# Mutations in a minibinder against YbeY

The target was the endoribonuclease YbeY from Mollicutes.

Target sequence: MLEINYFNNTEIDMTKWQEFGTNLLNKAAAFFNFNYDLSLAVIFVDDLQAQELNKEYRNQTYIADVISFSTDMTDQEIKALGFRELGDLFINLSEAKRKSLKYDHSLDQEMGFLFVHGFLHLLGYDHELVEQETEMFSLQEQILQLANIKYQIKFTLDDYLEVENEDEH

Starting binder sequence: SERLRALGGAFQRLVTATLRAYAFLIPEEEREEYERLAAAVAEDPSSEEAARLMRHLIDVFRRLAELQDSGRPPTRIQILERMMALI

Structure prediction before any mutation:
Amino acid sequence: MLEINYFNNTEIDMTKWQEFGTNLLNKAAAFFNFNYDLSLAVIFVDDLQAQELNKEYRNQTYIADVISFSTDMTDQEIKALGFRELGDLFINLSEAKRKSLKYDHSLDQEMGFLFVHGFLHLLGYDHELVEQETEMFSLQEQILQLANIKYQIKFTLDDYLEVENEDEH
Amino acid sequence: SERLRALGGAFQRLVTATLRAYAFLIPEEEREEYERLAAAVAEDPSSEEAARLMRHLIDVFRRLAELQDSGRPPTRIQILERMMALI
């Protein structure tokens, strides 16, 4: 069972995106068929907050669209607690909206990507190696398809120059 | 014991995550102090001092949740309370 704790640090009503994210991430969690309960937090932030998080925790200056921080719980800690707390997804709707226009995606497509991409990073997936990249993006495509979201990964030079941390799109 | 060390470590990690979730309500100096308190819990989680520190940290987070007025305490605070009870 996946439990999501939402924090809204913006002035925007995020009810739609809480419902959207919950539906999508429940499908993502079911795809993996975990034998223990999961929890995570989704924190909605604005541009200034996203930039401050990047500065403080990732030593970056750009305005992020998603930032993930894993708790990195060990198997021993999970067993002792009886469930797994994955960590935090900080999501910036304003940057997601700009990216959706840049990539010619709907906002649902871009937000769907950010939720799933961040979730996979919290699970420990990454794309530092070609084999890892192929696996992670294949999982992303499969999960998004379960929610009827078609997403094409479109990286630009600007996106590439922002690469350094666990939160990549 | 191995179990208590694991629970203390999990409590520390969750405090760190919760401080990040509330970063925009807590000055950096206070966040750093709360991090030190969580580390002290992890070093000796069964002590009376650790129990006091866990209660203090949870009370801080409850107050922050009230300022946001979300109605219910976030599940993460409830998880921290469960961890404290298991220790």
């Amino acid at each position: 069972m996946l439990e999501i704790n939402y924090f809204n640090n913006t002035e925007i009503d995020m009810t739609k995106w809480q419902e959207f994210g919950t539906n999508l991430l429940n499908k993502a969690a079911a795809f993996f068929n975990f034998n223990y309960d999961l929890s995570l937090a989704v924190i909605f932030v604005d541009d200034l907050q996203a930039q401050e998080l990047n500065k403080e925790y990732r030593n970056q200056t750009y305005i992020a669209d998603v930032i993930s921080f894993s708790t990195d719980m060990t198997d021993q800690e999970i067993k002792a607690l009886g469930f797994r707390e994955l960590g935090d997804l900080f999501i910036n709707l304003s940057e997601a909206k700009r990216k959706s226009l840049k990539y010619d995606h709907s906002l649902d497509q871009e937000m769907g990507f950010l939720f799933v991409h961040g979730f996979l990073h919290l699970l420990g997936y990454d794309h530092e190696l070609v084999e890892q990249e192929t696996e992670m993006f294949s999982l992303q495509e499969q999960i998004l398809q379960l929610a009827n979201i078609k997403y094409q990964i479109k990286f630009t030079l600007d996106d590439y120059l922002e690469v350094e941390n666990e939160d990549e799109h | 014991s191995e179990r208590l060390r694991a629970l203390g470590g999990a409590f520390q990690r969750l405090v760190t995550a919760t401080l990040r979730a509330y970063a925009f309500l807590i000055p950096e100096e206070e966040r750093e102090e709360y991090e030190r308190l969580a580390a002290a819990v992890a070093e000796d989680p069964s002590s009376e001092e650790a129990a006091r520190l866990m209660r203090h940290l949870i009370d801080v987070f409850r107050r922050l949740a009230e300022l946001q007025d979300s109605g219910r305490p976030p599940t993460r605070i409830q998880i921290l309370e469960r961890m404290m009870a298991l220790i």

All structures and effects on binding described here were computed, not measured.

1. Gly9Arg, in helix 1 of the binder, left predicted binding about the same. Glycine had only grazed target Glu77, whereas arginine formed a salt bridge with it. Elsewhere, binder Phe24 gained packing against target Glu52, and binder Ala6 lost its packing against target Gln76. The starting design remained the baseline.

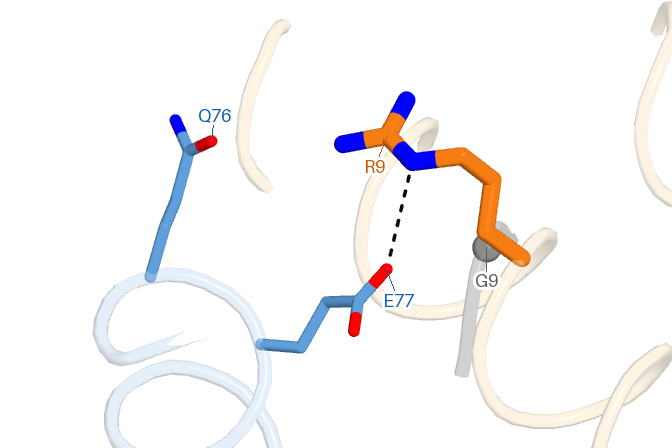
Gly9Arg beside target Gln76 and Glu77, with the old side chain gray, the new one orange and the target residues blue. Throughout, dashed lines are the polar contacts of just the one model drawn; a bond that most other predictions lack is treated as absent in the text.

2. Glu2Asn/Ala6Tyr, both in helix 1, gave a far poorer predicted binder. Glu2 had hydrogen-bonded to target Gln76, and Ala6 had rested against Gln76 and Glu77. The mutant could not be placed reliably on the target. Asparagine may have been too short, or tyrosine too bulky, but their effects were not separated.

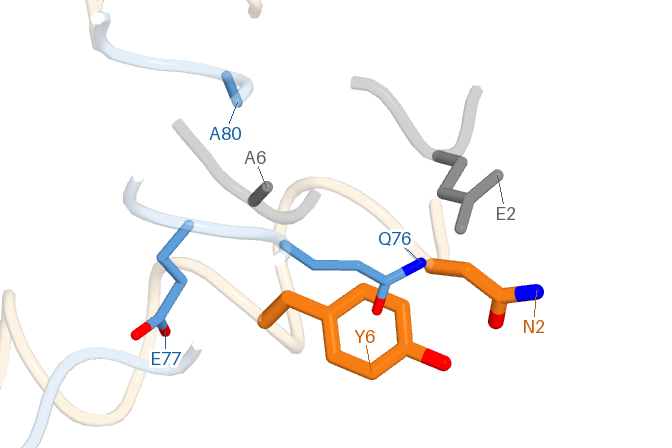
Glu2Asn/Ala6Tyr with target Gln76, Glu77 and Ala80.

3. Arg13Asn was predicted to destabilize the complex severely. From helix 1, the arginine had hydrogen-bonded to the target's loop backbone at Thr71 and Asp72 and formed a salt bridge with Glu77. No dependable binding mode emerged for the mutant, probably because a short, neutral amide supplied neither the reach nor the charge.

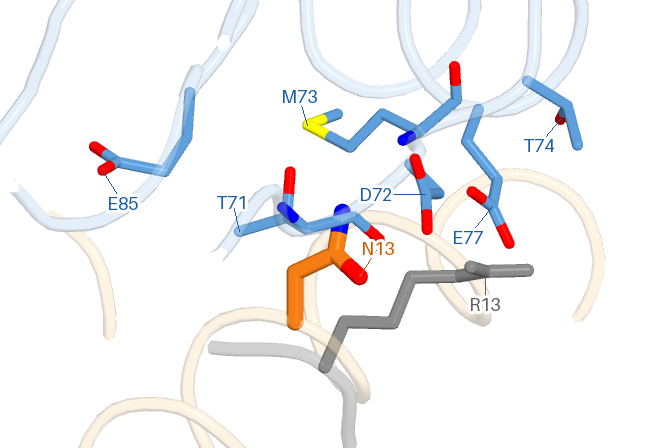
Arg13Asn laid onto the baseline's pose, near target Thr71, Asp72 and Glu77.

4. Ala17Arg/Ile79Leu was expected to hurt binding. Ala17, in helix 1, had lightly touched target Thr71 and Asp88, while Ile79, in helix 4, had packed against target Phe83. The mutant's placement was uncertain, so crowding by the arginine and a poorer fit of the leucine both remained possible causes.

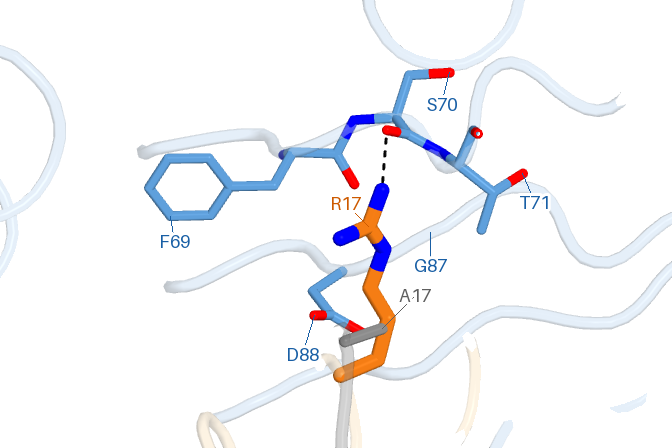
Ala17Arg among target Phe69, Thr71 and Asp88.

5. With Ala21Glu, in helix 1, the modelled interface deteriorated sharply. The alanine methyl group had sat against Phe7 and Ile43 on the target's strands, and the mutant had no well-defined bound position. A carboxylate was plausibly costly beside these nonpolar residues, at least in this sequence background.

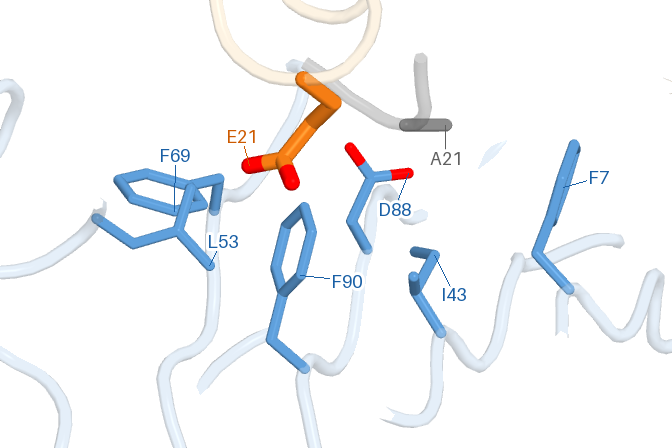
Ala21Glu superimposed on the baseline's pose, with target Phe7, Ile43 and Asp88.

6. Ile79Gln, in helix 4, produced a far better predicted binder. Glutamine preserved the packing against target Phe83 and added a hydrogen bond to target Ser39, although binder Pro74 no longer packed against target Phe7. The gain probably arose because the methylene groups suited the aromatic ring while the amide satisfied a hydroxyl that isoleucine could not. This mutant became the baseline.

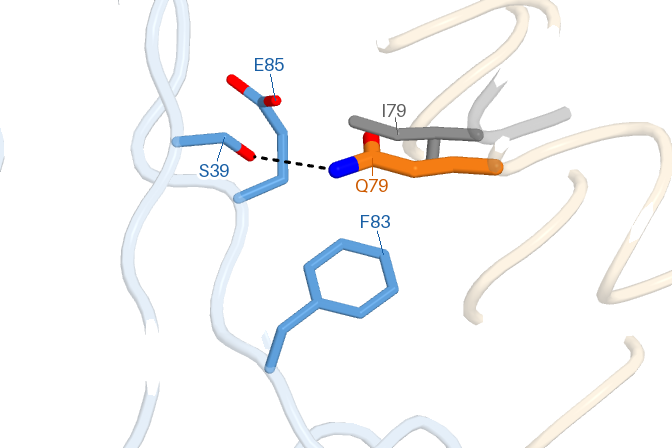
Ile79Gln with target Ser39, Phe83 and Glu85.

7. The helix 1 mutant Gly9Asn/Arg13Asn was expected to be a weaker binder than the new baseline. Asn9, like glycine, only brushed target Glu77. Arg13 had lain along target Thr71, Asp72, Met73 and Glu77, but Asn13 scarcely reached Thr71 and Glu77, and the backbone hydrogen bonds and salt bridge disappeared. Given mutant 3, position 13 was the likelier cause.

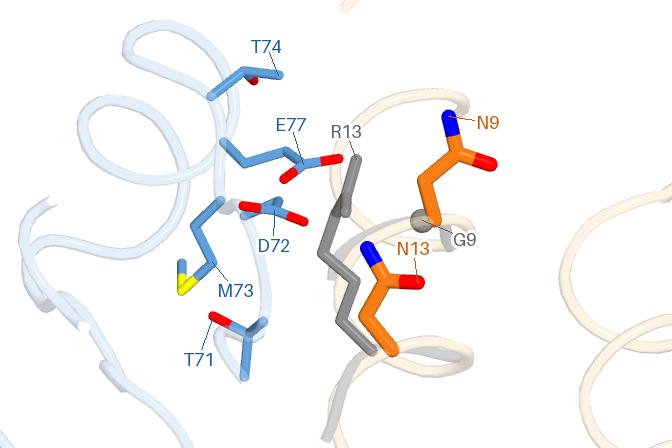
Gly9Asn/Arg13Asn beside target Thr71, Asp72, Met73 and Glu77.

8. Arg13Lys made little difference to predicted binding. Lysine retained the salt bridge to target Glu77, the hydrogen bond to the Asp72 backbone and most of the packing. The hydrogen bond to target Thr71 was lost, as was that from binder Arg82 to target Leu81. A long, positive side chain thus appeared sufficient here, though the baseline kept arginine.

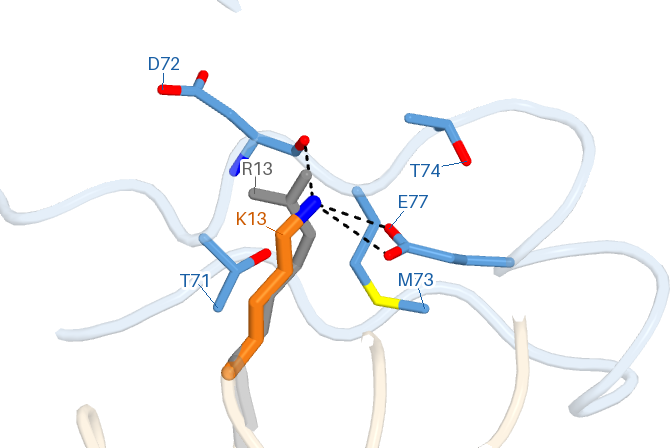
Arg13Lys with target Thr71, Asp72, Met73 and Glu77.

9. Gly9Pro/Arg13Val was expected to hurt binding greatly, and no trustworthy arrangement of the complex was obtained. Valine could not offer arginine's salt bridge or side-chain hydrogen bonds, and proline, which lacks a backbone NH, may have distorted helix 1. Either mutation could have contributed.

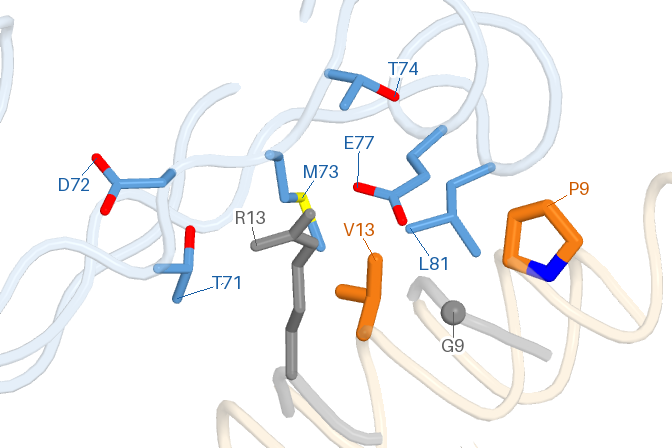
Gly9Pro/Arg13Val laid onto the baseline's pose, near target Thr71, Asp72 and Glu77.

10. Phe24Ile, in the loop after helix 1, yielded a much poorer predicted binder. Phenylalanine had spanned Gln49 and Leu53 on a target helix, whereas isoleucine packed against Gln49 alone. Hydrophobicity was apparently not enough without the ring's reach toward Leu53.

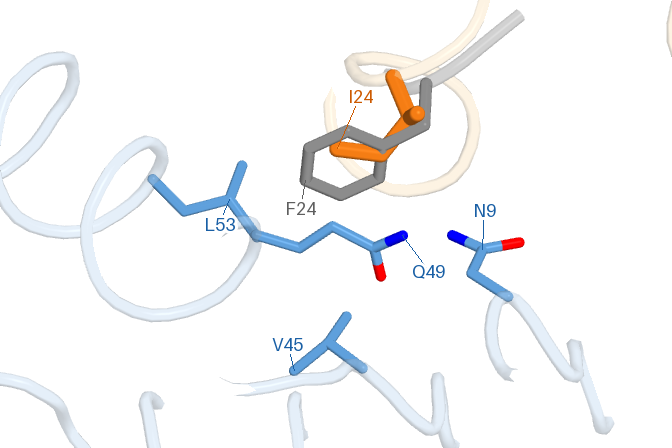
Phe24Ile beside target Gln49 and Leu53.

11. Ala6Lys, in helix 1, was expected neither to help nor to hurt. Alanine's packing against target Gln76 and Glu77 gave way to a hydrogen bond from lysine to Gln76, seemingly an even exchange. The position could accommodate a long, flexible residue, but the mutation was not kept.

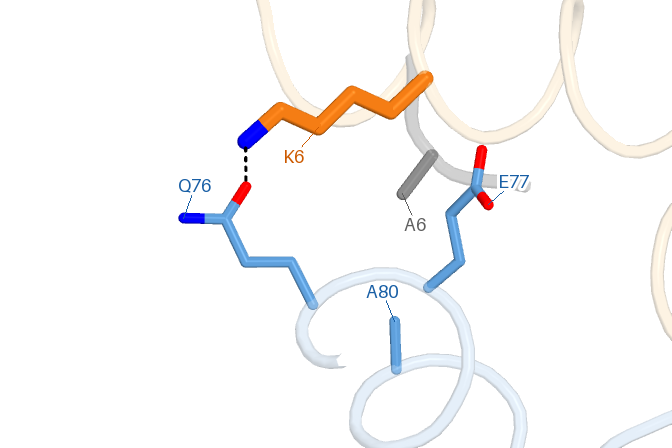
Ala6Lys with target Gln76, Glu77 and Ala80.

12. The modelled interface improved with Leu14Ile/Glu28Lys. In helix 1, Ile14 kept leucine's contact with target Glu85 and also packed against Phe83. In helix 2, Glu28 had placed a negative charge near target Glu56; Lys28 instead packed against that residue, and binder Arg31 gained a hydrogen bond to target Tyr57. Better packing, relief of repulsion or both may have been responsible. The two mutations entered the baseline together.

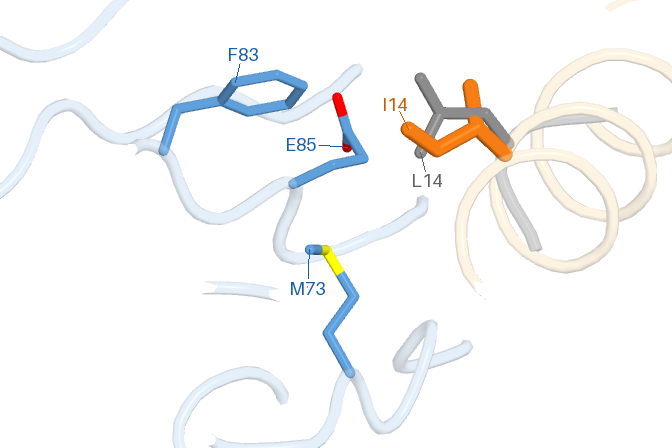
Leu14Ile among target Met73, Phe83 and Glu85.

13. Leu7Phe/Ala21Glu, both in helix 1, left the predicted stability of the complex essentially unchanged. The new phenylalanine lay against target Ala80 and Leu81, as leucine had. Glu21 packed against target Phe7 but not Ile43, and binder Tyr22 lost its packing against target Phe7. The contacts did not explain why glutamate was tolerated here and not in mutant 5; the altered baseline or the accompanying mutation may have compensated. Neither mutation was retained.

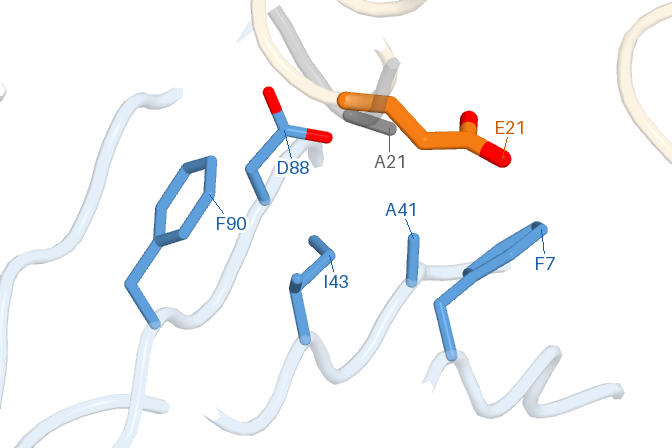
Ala21Glu with target Phe7, Ala41 and Ile43.

14. Asp59Glu/Arg76Leu was expected to bind about as well as the baseline. Position 59, in helix 3, had no persistent target contact with either residue. Arg76, in helix 4, had formed salt bridges with target Glu85 and Asp88 and hydrogen-bonded to the Gly87 backbone, whereas leucine kept only the packing against Glu85. Binder Arg20 also lost its salt bridge to target Asp88, and helix 2 lost some contact with target Glu56 and Tyr57, while binder Ala6 gained packing against target Gln76. Why these losses cost so little was unclear. The baseline was unchanged.

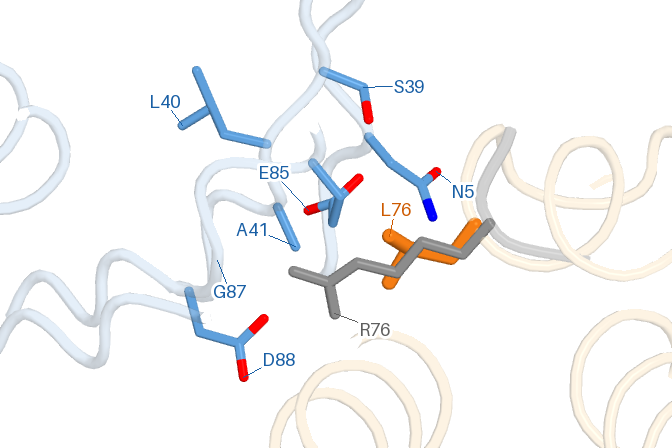
Arg76Leu near target Glu85, Gly87 and Asp88.

15. Pro74Tyr/Met83Ile was predicted to stabilize the complex. In the loop before helix 4, proline had only skimmed target Asn5, but tyrosine packed against Asn5 and Phe7, while binder Ala21 lost its packing against that phenylalanine. Ile83, in helix 4, met target Leu81 as methionine had. The added aromatic surface was a plausible source of the gain, although neither mutation was tested alone. Both were carried forward.

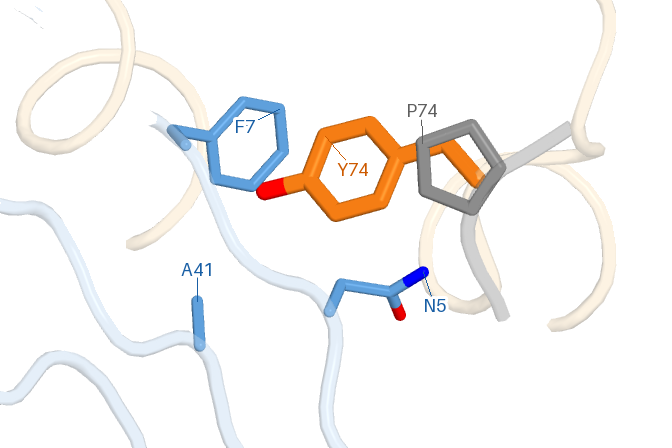
Pro74Tyr with target Asn5, Phe7 and Ala41.

16. The helix 4 mutant Arg82Leu was expected to be a far weaker binder. Arginine had donated a hydrogen bond to the backbone of target Leu81, which a leucine side chain cannot do, and the mutant's position on the target was unresolved. Mutant 8 had lost the same bond without penalty, so arginine's charge or polarity may have mattered beyond that bond.

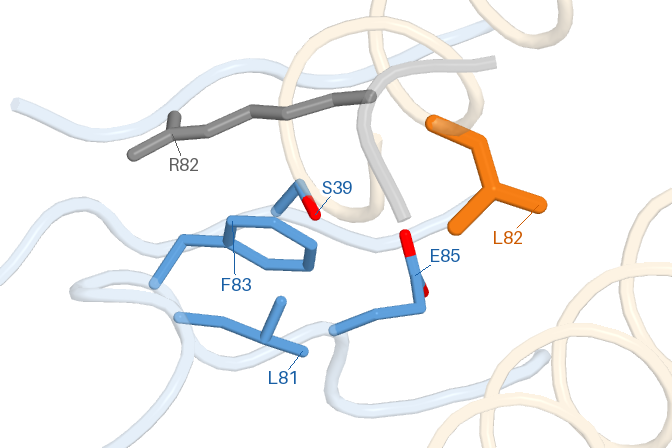
Arg82Leu superimposed on the baseline's pose, with target Leu81, Phe83 and Glu85.

17. Ala23Ser/Pro73Leu, in two binder loops, made a poorer predicted binder. Serine, like alanine, had only marginal contact with target Leu53 and Tyr57. Pro73 had grazed target Asn5, whereas Leu73 made no lasting contact, and neighboring Tyr74 lost its packing against target Asn5 and Phe7. The rigid proline may have held the tyrosine in place, though an effect of the serine could not be excluded. Both mutations were discarded.

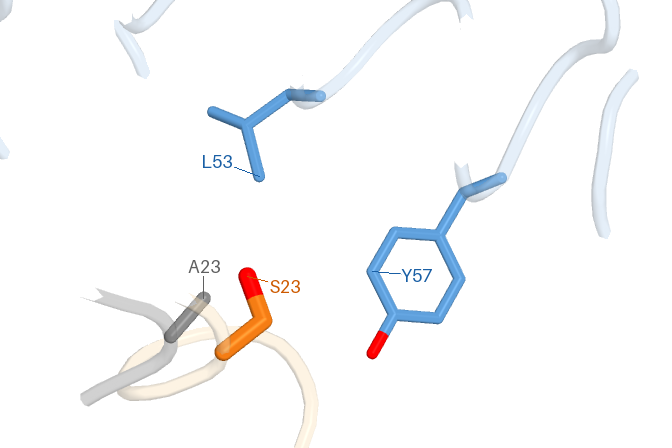
Ala23Ser beside target Leu53 and Tyr57.

The best design overall was mutant 15, which carried Leu14Ile/Glu28Lys/Pro74Tyr/Ile79Gln/Met83Ile. It was a far better predicted binder than the starting design, and its interface was modelled with confidence.

Final binder sequence: SERLRALGGAFQRIVTATLRAYAFLIPKEEREEYERLAAAVAEDPSSEEAARLMRHLIDVFRRLAELQDSGRPYTRIQQLERIMALI

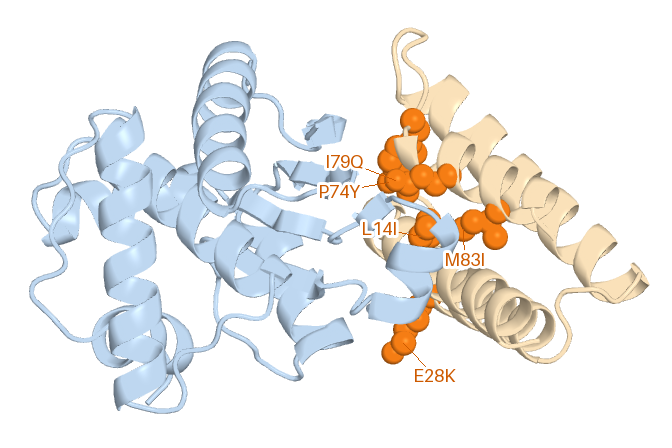
The whole final complex, with the target pale blue, the binder pale orange and the side chains that differ from the start as orange spheres.

Against this target, the predictions favored a long, positive side chain at binder position 13, either arginine or lysine, to engage target Glu77 and the nearby loop backbone. They also favored phenylalanine at 24 against target Gln49 and Leu53, glutamine at 79 to link target Ser39 and Phe83, and arginine at 82 near target Leu81. Other preferences were supported only as pairs: Ile14 against target Phe83 with Lys28 beside target Glu56, and Tyr74 over target Asn5 and Phe7 with Ile83 against target Leu81.

The predictions disfavored short, neutral residues at binder position 13, isoleucine at 24 and leucine at 82, along with the combinations Glu2Asn/Ala6Tyr, Ala17Arg/Ile79Leu and Ala23Ser/Pro73Leu. Alanine was the safer choice at 21, where the effect of glutamate depended on the rest of the sequence. Although the target site was rich in acidic residues, salt bridges alone were a poor guide, since neither the mutant that gained one at position 9 nor the mutant that lost those at position 76 differed appreciably in predicted binding.